# Binding a charged, partly hydrophobic site on SCO1/SenC

A surface that mixes charged side chains with small hydrophobic patches poses a double problem: a binder must cover the nonpolar parts without stranding the charges that surround them. Here the surface belongs to the electron transport protein SCO1/SenC from Gammaproteobacteria, and the binder is a 90-residue minibinder. All structures and effects below are model predictions, with no experiment behind them.

Target sequence: MKQWLQISSVILMLALSGQAYAEDGKASLPDDSIYHLNSEWVTQDEQTINIQSLSGKQQVVSLIYTHCMHTCPTIVATMQNIEKKLPQDVLDNTEFVLISLTPASDTAKVLKEFAEKRKLNPERWTLLTGDKQDVRSLAMALNIRYKKSEDNEVAHSNVFTLLDEQGRIVFQEVGDINKVDETVAKIVSR

Starting binder: MIRLRLIMKANANSLPYLFNIYDDDDDDDDRYNLAIRPRRVRGPDGRLYTRYLVELYRYDGELVFTSELIESFQEAIEVAIAAFRRLKRQ

Here is the predicted structure of the unmutated complex.
Amino acid sequence: MKQWLQISSVILMLALSGQAYAEDGKASLPDDSIYHLNSEWVTQDEQTINIQSLSGKQQVVSLIYTHCMHTCPTIVATMQNIEKKLPQDVLDNTEFVLISLTPASDTAKVLKEFAEKRKLNPERWTLLTGDKQDVRSLAMALNIRYKKSEDNEVAHSNVFTLLDEQGRIVFQEVGDINKVDETVAKIVSR
Amino acid sequence: MIRLRLIMKANANSLPYLFNIYDDDDDDDDRYNLAIRPRRVRGPDGRLYTRYLVELYRYDGELVFTSELIESFQEAIEVAIAAFRRLKRQ
Repeated sequence: MKQWLQISSVILMLALSGQAYAEDGKASLPDDSIYHLNSEWVTQDEQTINIQSLSGKQQVVSLIYTHCMHTCPTIVATMQNIEKKLPQDVLDNTEFVLISLTPASDTAKVLKEFAEKRKLNPERWTLLTGDKQDVRSLAMALNIRYKKSEDNEVAHSNVFTLLDEQGRIVFQEVGDINKVDETVAKIVSR
Repeated sequence: MIRLRLIMKANANSLPYLFNIYDDDDDDDDRYNLAIRPRRVRGPDGRLYTRYLVELYRYDGELVFTSELIESFQEAIEVAIAAFRRLKRQ
């Protein structure tokens, strides 16, 4: 009779230890999260953030530069249309991120002016600049190719990425304004 | 001496291993990036195997080397170093 009560007490103590350990060790980054890059970025409001601070909401992400004449207007417009068409409960858990491919010319001030000119909602949109090495590492992690041309244009994949709340790639798509309804349906049903 | 500095470990097949690759004498701005991408391929026996794709990016962002699929991670590292040496001689 006494041994059974002692066994019950030991099990209870181990269970409490397991709870504390689990909360400390596992909640932040799954193995397939791109937030393992652990890079630092500067926002259009001159705030330094770590990429892991994007955790907690899903992120619609694209790499751009502010002088892109042809493809970047299309992808930003596509992302803005996604924003307009998301149901409010999904939208409340969604943020939009633009990351400069040309950080030497796209300063925080330049990004701020770009965001204001495009009327991006500052409560849901973040524009990031950083070190060229971190830009390249992020592009490589997302499997997005880019190449700086002789005339200072940047060739890049016209792709946006949906990251989940923990930084895992849910899907990637070419920016296409004609497919926004399909994309919204994919986001809602994920 | 050629060095590889780990930036990101491929914790899943969907992510690459990312490194800086450089010679000790290189300036920080001249460092290359190395991606080693796991790929699942079906072998002749019907089983899935992990193979590795090596990519080198120059400091300006240009992809300058892509390998064939390579059987082992250690061999992928050797291919990357050999490719980097050739690029530096140019």

The site combines helical target residues, including His36, Leu37, Arg136, Met140 and Ala141, with loops carrying acidic Asp31 and Asp32 and basic Arg145 and Lys147. The starting binder meets it with strands and loops. Each variant is compared with its parent, the best design up to that point.

## Variant 1: Asn33Asp and Gln74Glu

With these two changes, predicted affinity increases. On the binder's third strand, Asn33 hydrogen-bonds to target Arg136 and packs against both it and Met140. Asp33 keeps the packing, forms a salt bridge with Arg136 and hydrogen-bonds to target Gln133, while binder Arg31 loses a backbone hydrogen bond to Arg136.

Position 74, in the binder's helix, has no steady target contact as either residue. The new charge pair is the likelier source of the gain, though this variant cannot separate the changes. Both are carried forward.

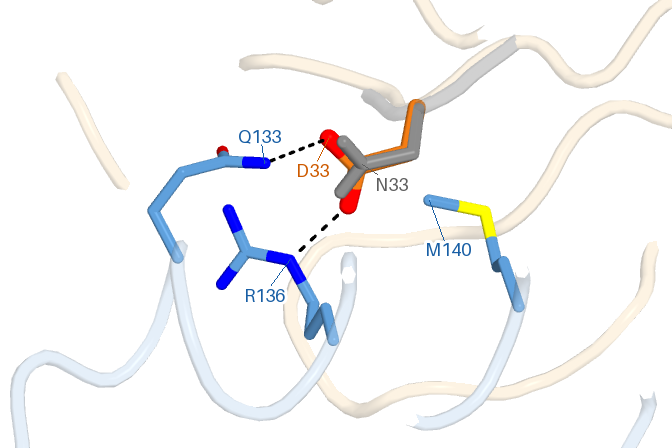
Asn33Asp beside target Gln133, Arg136 and Met140, with the old binder laid onto the new pose; in the close-ups, the old side chain is gray, the new one orange and target residues blue. Each close-up shows one of several predicted models, with close polar atoms joined by dashes; some don't hold up in repeat predictions, and the text doesn't count them.

## Variant 2: Leu6Gln

This change is predicted to diminish binding sharply. Neither leucine nor glutamine at this position on the binder's first strand touches the target consistently, yet the pose shifts. The contacts do not explain the loss, although a polar amide might disturb packing within the binder. Leu6 stays.

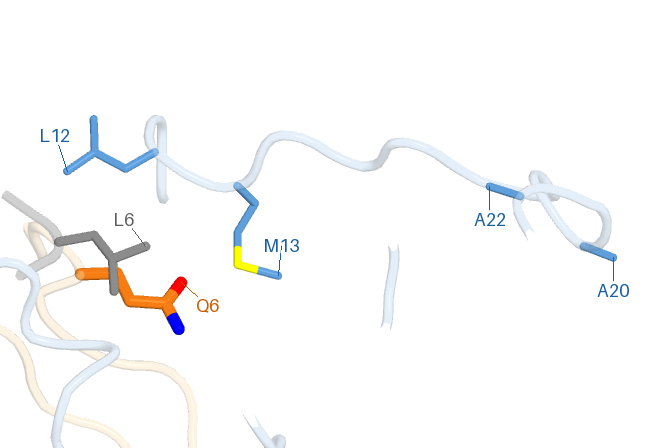
Leu6Gln with target Leu12, Met13, Ala20 and Ala22.

## Variant 3: Asp60Asn

Asp60Asn is predicted to boost binding. In the parent, this binder loop residue only grazes target Tyr146 and Lys147. Asn60 packs against target Lys148 and hydrogen-bonds to its backbone, including a backbone-to-backbone bond. Elsewhere, binder Arg37 gains a hydrogen bond to target Asn143, and binder Tyr59 loses its backbone bond to target Arg136.

An amide can donate hydrogen bonds where a carboxylate cannot, which may suit exposed backbone. The Lys148 contacts do not persist in later models of this design, however, so that explanation is tentative. This variant becomes the parent.

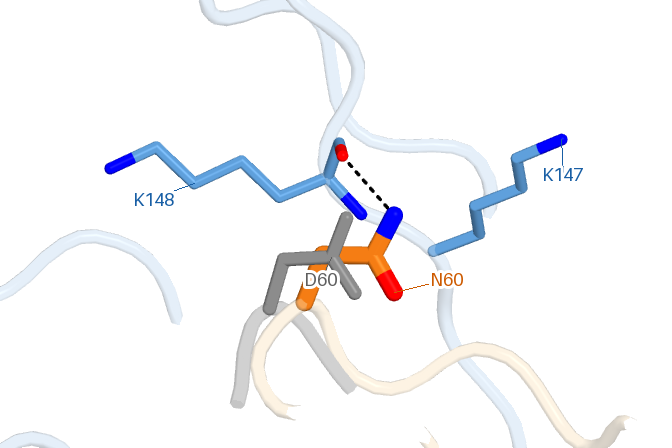
Asp60Asn with target Lys147 and Lys148.

## Variant 4: Asn11Leu

Predicted affinity increases with leucine at this binder loop position. Asn11 packs only against target Asp31, whereas Leu11 keeps that contact and also reaches His36. A nonpolar side chain can rest against a histidine ring with little desolvation cost of its own, so the added packing plausibly accounts for the gain. Leu11 is carried forward.

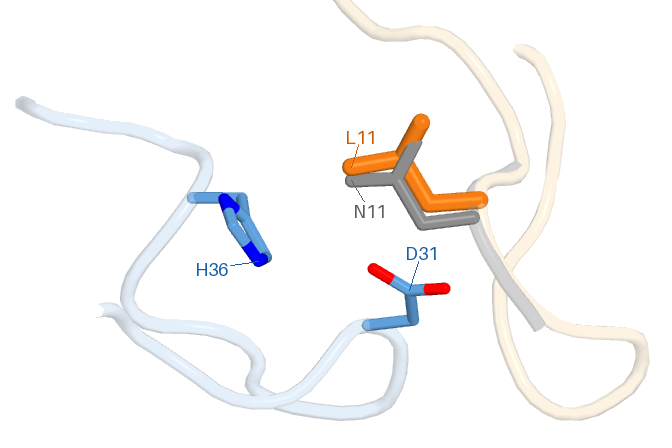
Asn11Leu with target Asp31 and His36.

## Variant 5: Ile7Gly and Tyr57Glu

Together, these changes bring a large decrease in predicted affinity. Ile7, on the binder's first strand, brushes target Gln133 and Ser137, while Gly7 makes no steady contact. On the fourth strand, Glu57 still packs on target Met140, as Tyr57 does, and adds a salt bridge to Arg145.

The pose shifts. Binder Asp33 and Tyr59 gain hydrogen bonds to target Gln133 and Arg136, respectively, but binder Arg37 ends up near the like charge of target Arg145. Glycine may weaken the strand, and glutamate is probably a poorer cover for methionine than an aromatic ring. Neither can be blamed alone, and both are dropped.

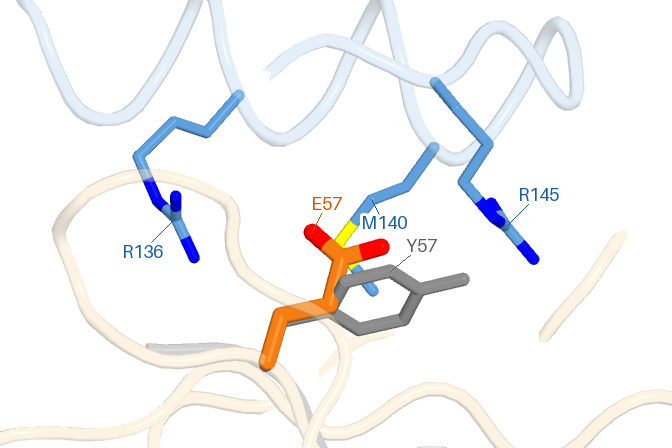
Tyr57Glu with target Arg136, Met140 and Arg145, the old binder laid onto the new pose.

## Variant 6: Glu62Tyr

Tyrosine here is predicted to diminish binding greatly. Both residues pack against target Lys147 from a binder loop, but the pose moves: binder Tyr59 loses its packing on target Arg136, while binder Asp33 gains a hydrogen bond to target Gln133.

Glu62 forms a salt bridge with Lys147 in the starting design. Although the parent shows only packing, a negative charge may still suit this basic loop better than a bulky neutral ring. Glu62 is retained.

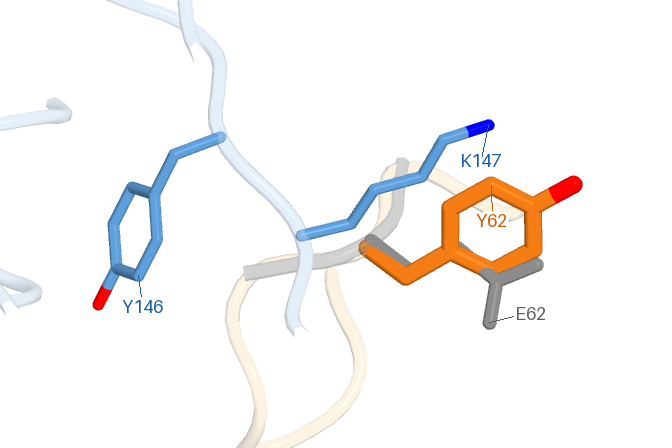
Glu62Tyr with target Tyr146 and Lys147, the old binder laid onto the new pose.

## Variant 7: Asp33Asn

Predicted affinity decreases steeply when binder position 33 returns to asparagine. Asn33 still packs on target Arg136 and Met140 and hydrogen-bonds to Gln133, but the salt bridge to Arg136 disappears and the pose shifts. Since the side chains are almost the same size and Glu74 remains in the binder, this comparison points to the charge on Asp33 as the useful feature. The parent keeps its aspartate.

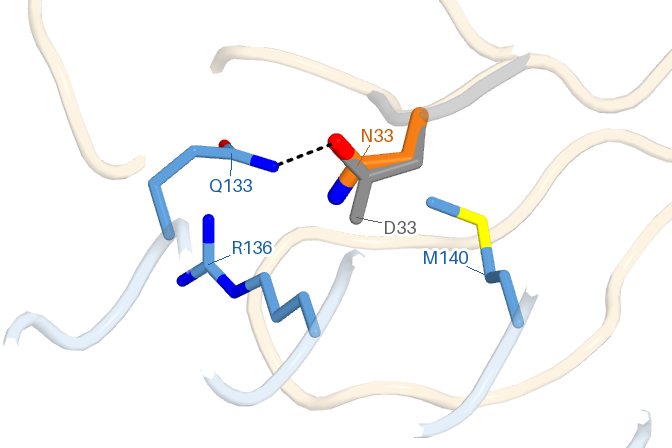
Asp33Asn with target Gln133, Arg136 and Met140, the old binder laid onto the new pose.

## Variant 8: Leu15Asn and Asn60Phe

The pair is predicted to diminish binding severely. In the parent's loops, Leu15 packs against target Asp32 and Ile34, and Asn60 lightly touches target Tyr146 and Lys147. The variant cannot be placed reliably on the target, so its contacts are unknown. Lost hydrophobic packing at 15, excess bulk at 60, or both could be responsible. Neither change is kept.

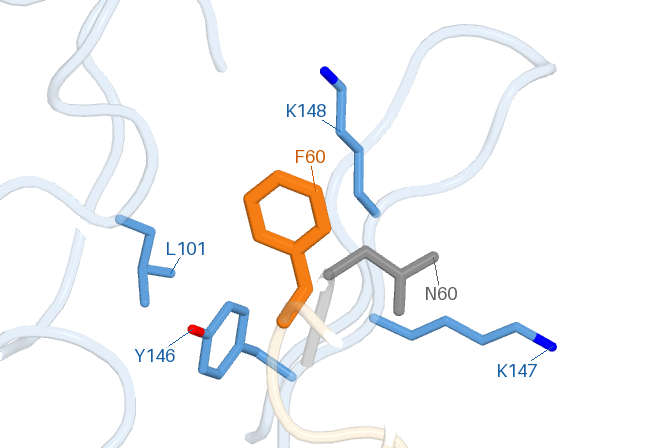
Asn60Phe with target Leu101, Tyr146, Lys147 and Lys148.

## Variant 9: Ala12Tyr

A large decrease in predicted affinity follows this change. Ala12, in a binder loop, sits against target Asp31 and Asp32. The much larger Tyr12 merely skims Asp31, and the pose shifts. The loop seems to approach the target too closely to accommodate a ring, so the parent keeps alanine.

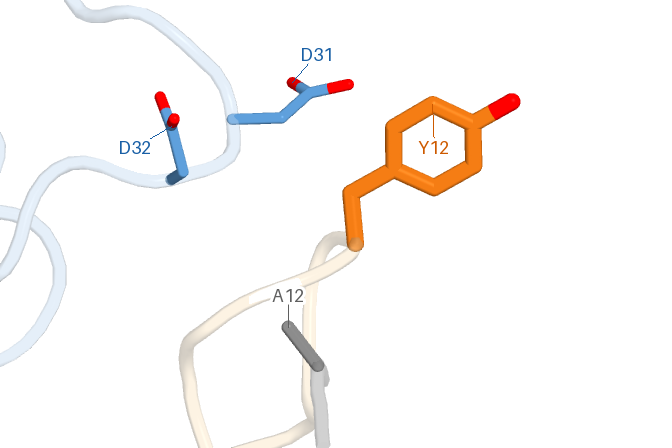
Ala12Tyr with target Asp31 and Asp32.

## Variant 10: Pro16Val

Predicted affinity decreases substantially with valine. It packs on target Ala141 just as proline does, but the pose moves and binder Ala12 loses contact with target Asp32. Proline's ring restricts the backbone, so its role may be to shape this binder loop as well as to supply nonpolar surface. Pro16 remains.

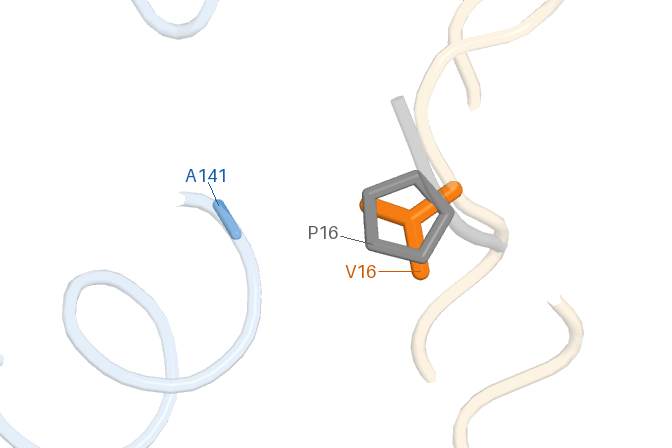
Pro16Val with target Ala141, the old binder laid onto the new pose.

## Variant 11: Leu11Val and Tyr59Trp

These two binder loop changes are predicted to diminish binding strongly. Val11 keeps leucine's contact with target Asp31 but no longer reaches His36. Trp59 makes only glancing contact with target Arg136, against which Tyr59 packs. In the shifted pose, binder Arg5 gains a hydrogen bond to target Gln133.

Valine may be too short and tryptophan too broad, but their separate effects are unknown. The parent is unchanged.

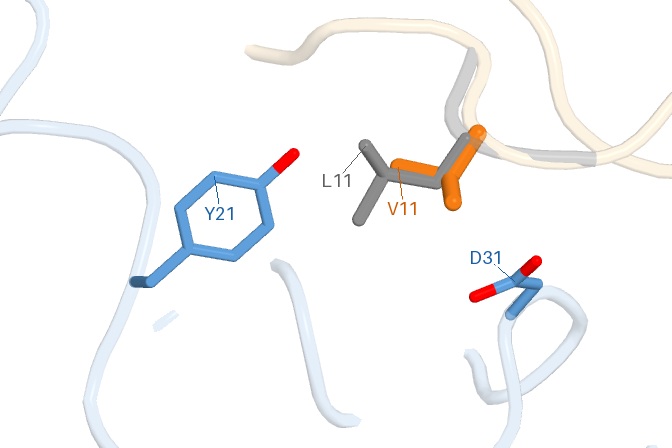
Leu11Val with target Tyr21 and Asp31, the old binder laid onto the new pose.

## Variant 12: Asn60Gln

Lengthening this side chain by one methylene makes predicted affinity decrease sharply. Binder Asn60 grazes target Tyr146 and Lys147, while Gln60 grazes Arg136 and Tyr146. As the pose shifts, binder Tyr59 trades its packing on target Arg136 for Lys132, and binder Leu6 meets target Leu14.

An amide alone is evidently not enough. Asparagine's shorter reach or backbone preferences may suit the loop, though such light contacts leave the cause uncertain. Asn60 stays.

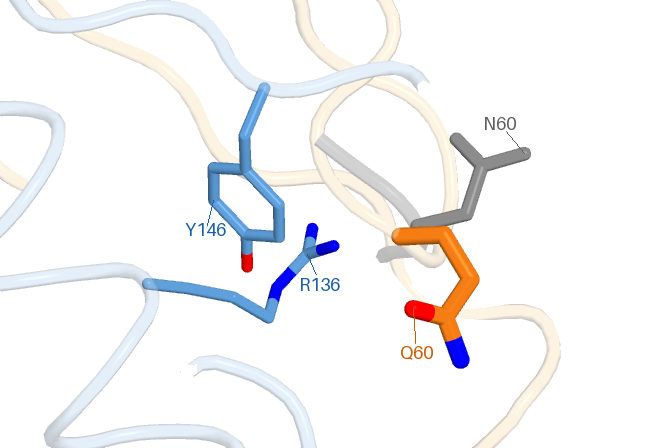
Asn60Gln with target Arg136 and Tyr146, the old binder laid onto the new pose.

## Variant 13: Pro16Asn

Asparagine is predicted to diminish binding by a wide margin. Binder Pro16 rests on target Ala141, but the variant yields no dependable pose to compare. Asparagine gives up both nonpolar character and the ring. Since nonpolar valine also fares poorly, the backbone constraint is the likelier common factor. Proline is retained.

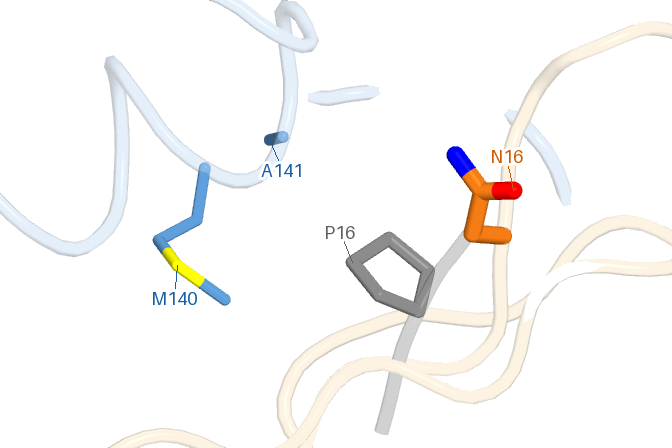
Pro16Asn with target Met140 and Ala141.

## Variant 14: Leu18Gly

Predicted affinity decreases drastically without this side chain. From the binder's second strand, Leu18 packs against target Ser137 and Met140. With glycine, no binding arrangement is modelled with confidence. The change probably leaves a gap over the hydrophobic patch and may also loosen the strand. Leu18 is kept.

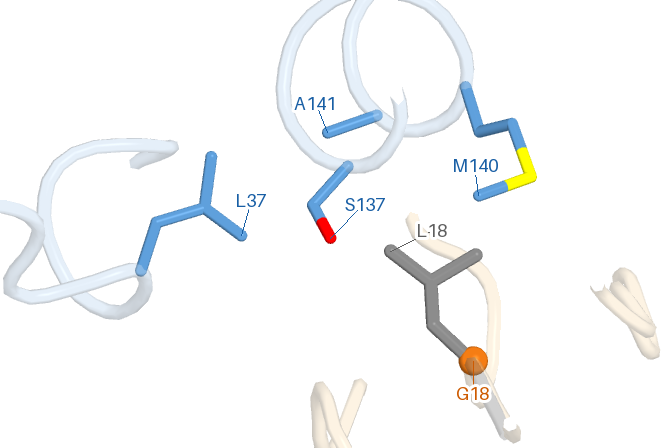
Leu18Gly with target Leu37, Ser137, Met140 and Ala141, the variant laid onto the parent's pose.

## Variant 15: Phe73Tyr

The added hydroxyl is predicted to diminish binding. Position 73 lies in the binder's helix, and neither residue contacts the target steadily, although the pose shifts. Interface contacts offer no explanation; an effect on the binder's own packing is possible. Phe73 stays.

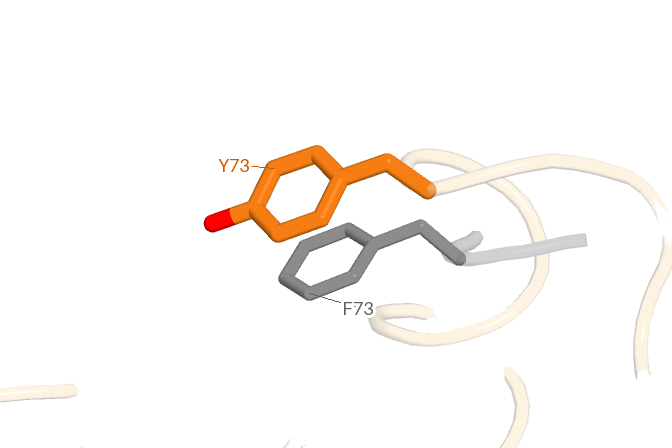
Phe73Tyr, with no target residue close enough to be drawn.

## The final design

The best design overall is variant 4, which carries Asn11Leu, Asn33Asp, Asp60Asn and Gln74Glu. Its predicted affinity is far higher than that of the starting binder, and its interface is modelled with confidence.

Final binder: MIRLRLIMKALANSLPYLFNIYDDDDDDDDRYDLAIRPRRVRGPDGRLYTRYLVELYRYNGELVFTSELIESFEEAIEVAIAAFRRLKRQ

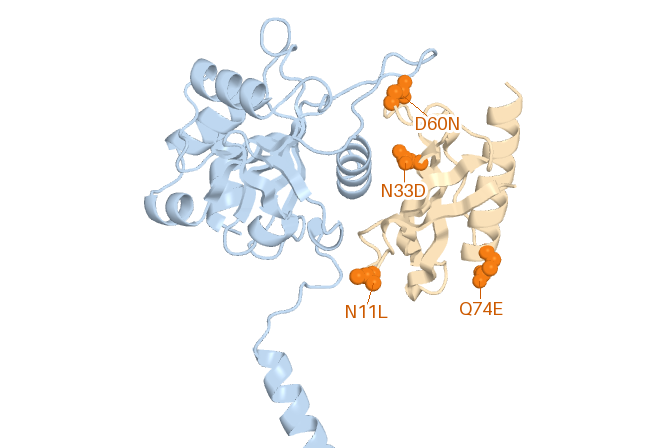
The whole final complex, with the target pale blue, the binder pale orange and side chains that differ from the start shown as orange spheres.

## What this target wants from a binder

The predictions favor nonpolar cover for the target's helical patch. Binder Leu18 and Tyr57 lie on target Met140, Pro16 on Ala141 and Met8 on Leu37. Along the target's acidic loop, the favored arrangement has leucine at binder position 11 reaching target His36, a small residue at 12, and Leu15 against target Ile34.

For the target's basic residues, the predictions favor acidic partners. The best-supported pair is binder Asp33 with target Arg136, on which binder Tyr59 also packs. Binder Glu55 pairs with target Arg145, and Glu62 lies against Lys147. Binder position 60 is an exception, where asparagine does better than either aspartate or glutamine. Hydrogen bonds from binder Asn20 to target Gln133, and from binder Arg37 to target Asn143 and the Met140 backbone, complete the interface, though these positions are not varied.

The changes to avoid, by these predictions, are neutralizing binder Asp33, putting tyrosine at 12 or 62, replacing Pro16 and removing the Leu18 side chain. They also argue for leaving binder Leu6 and Phe73 alone, even though neither makes steady contact with the target.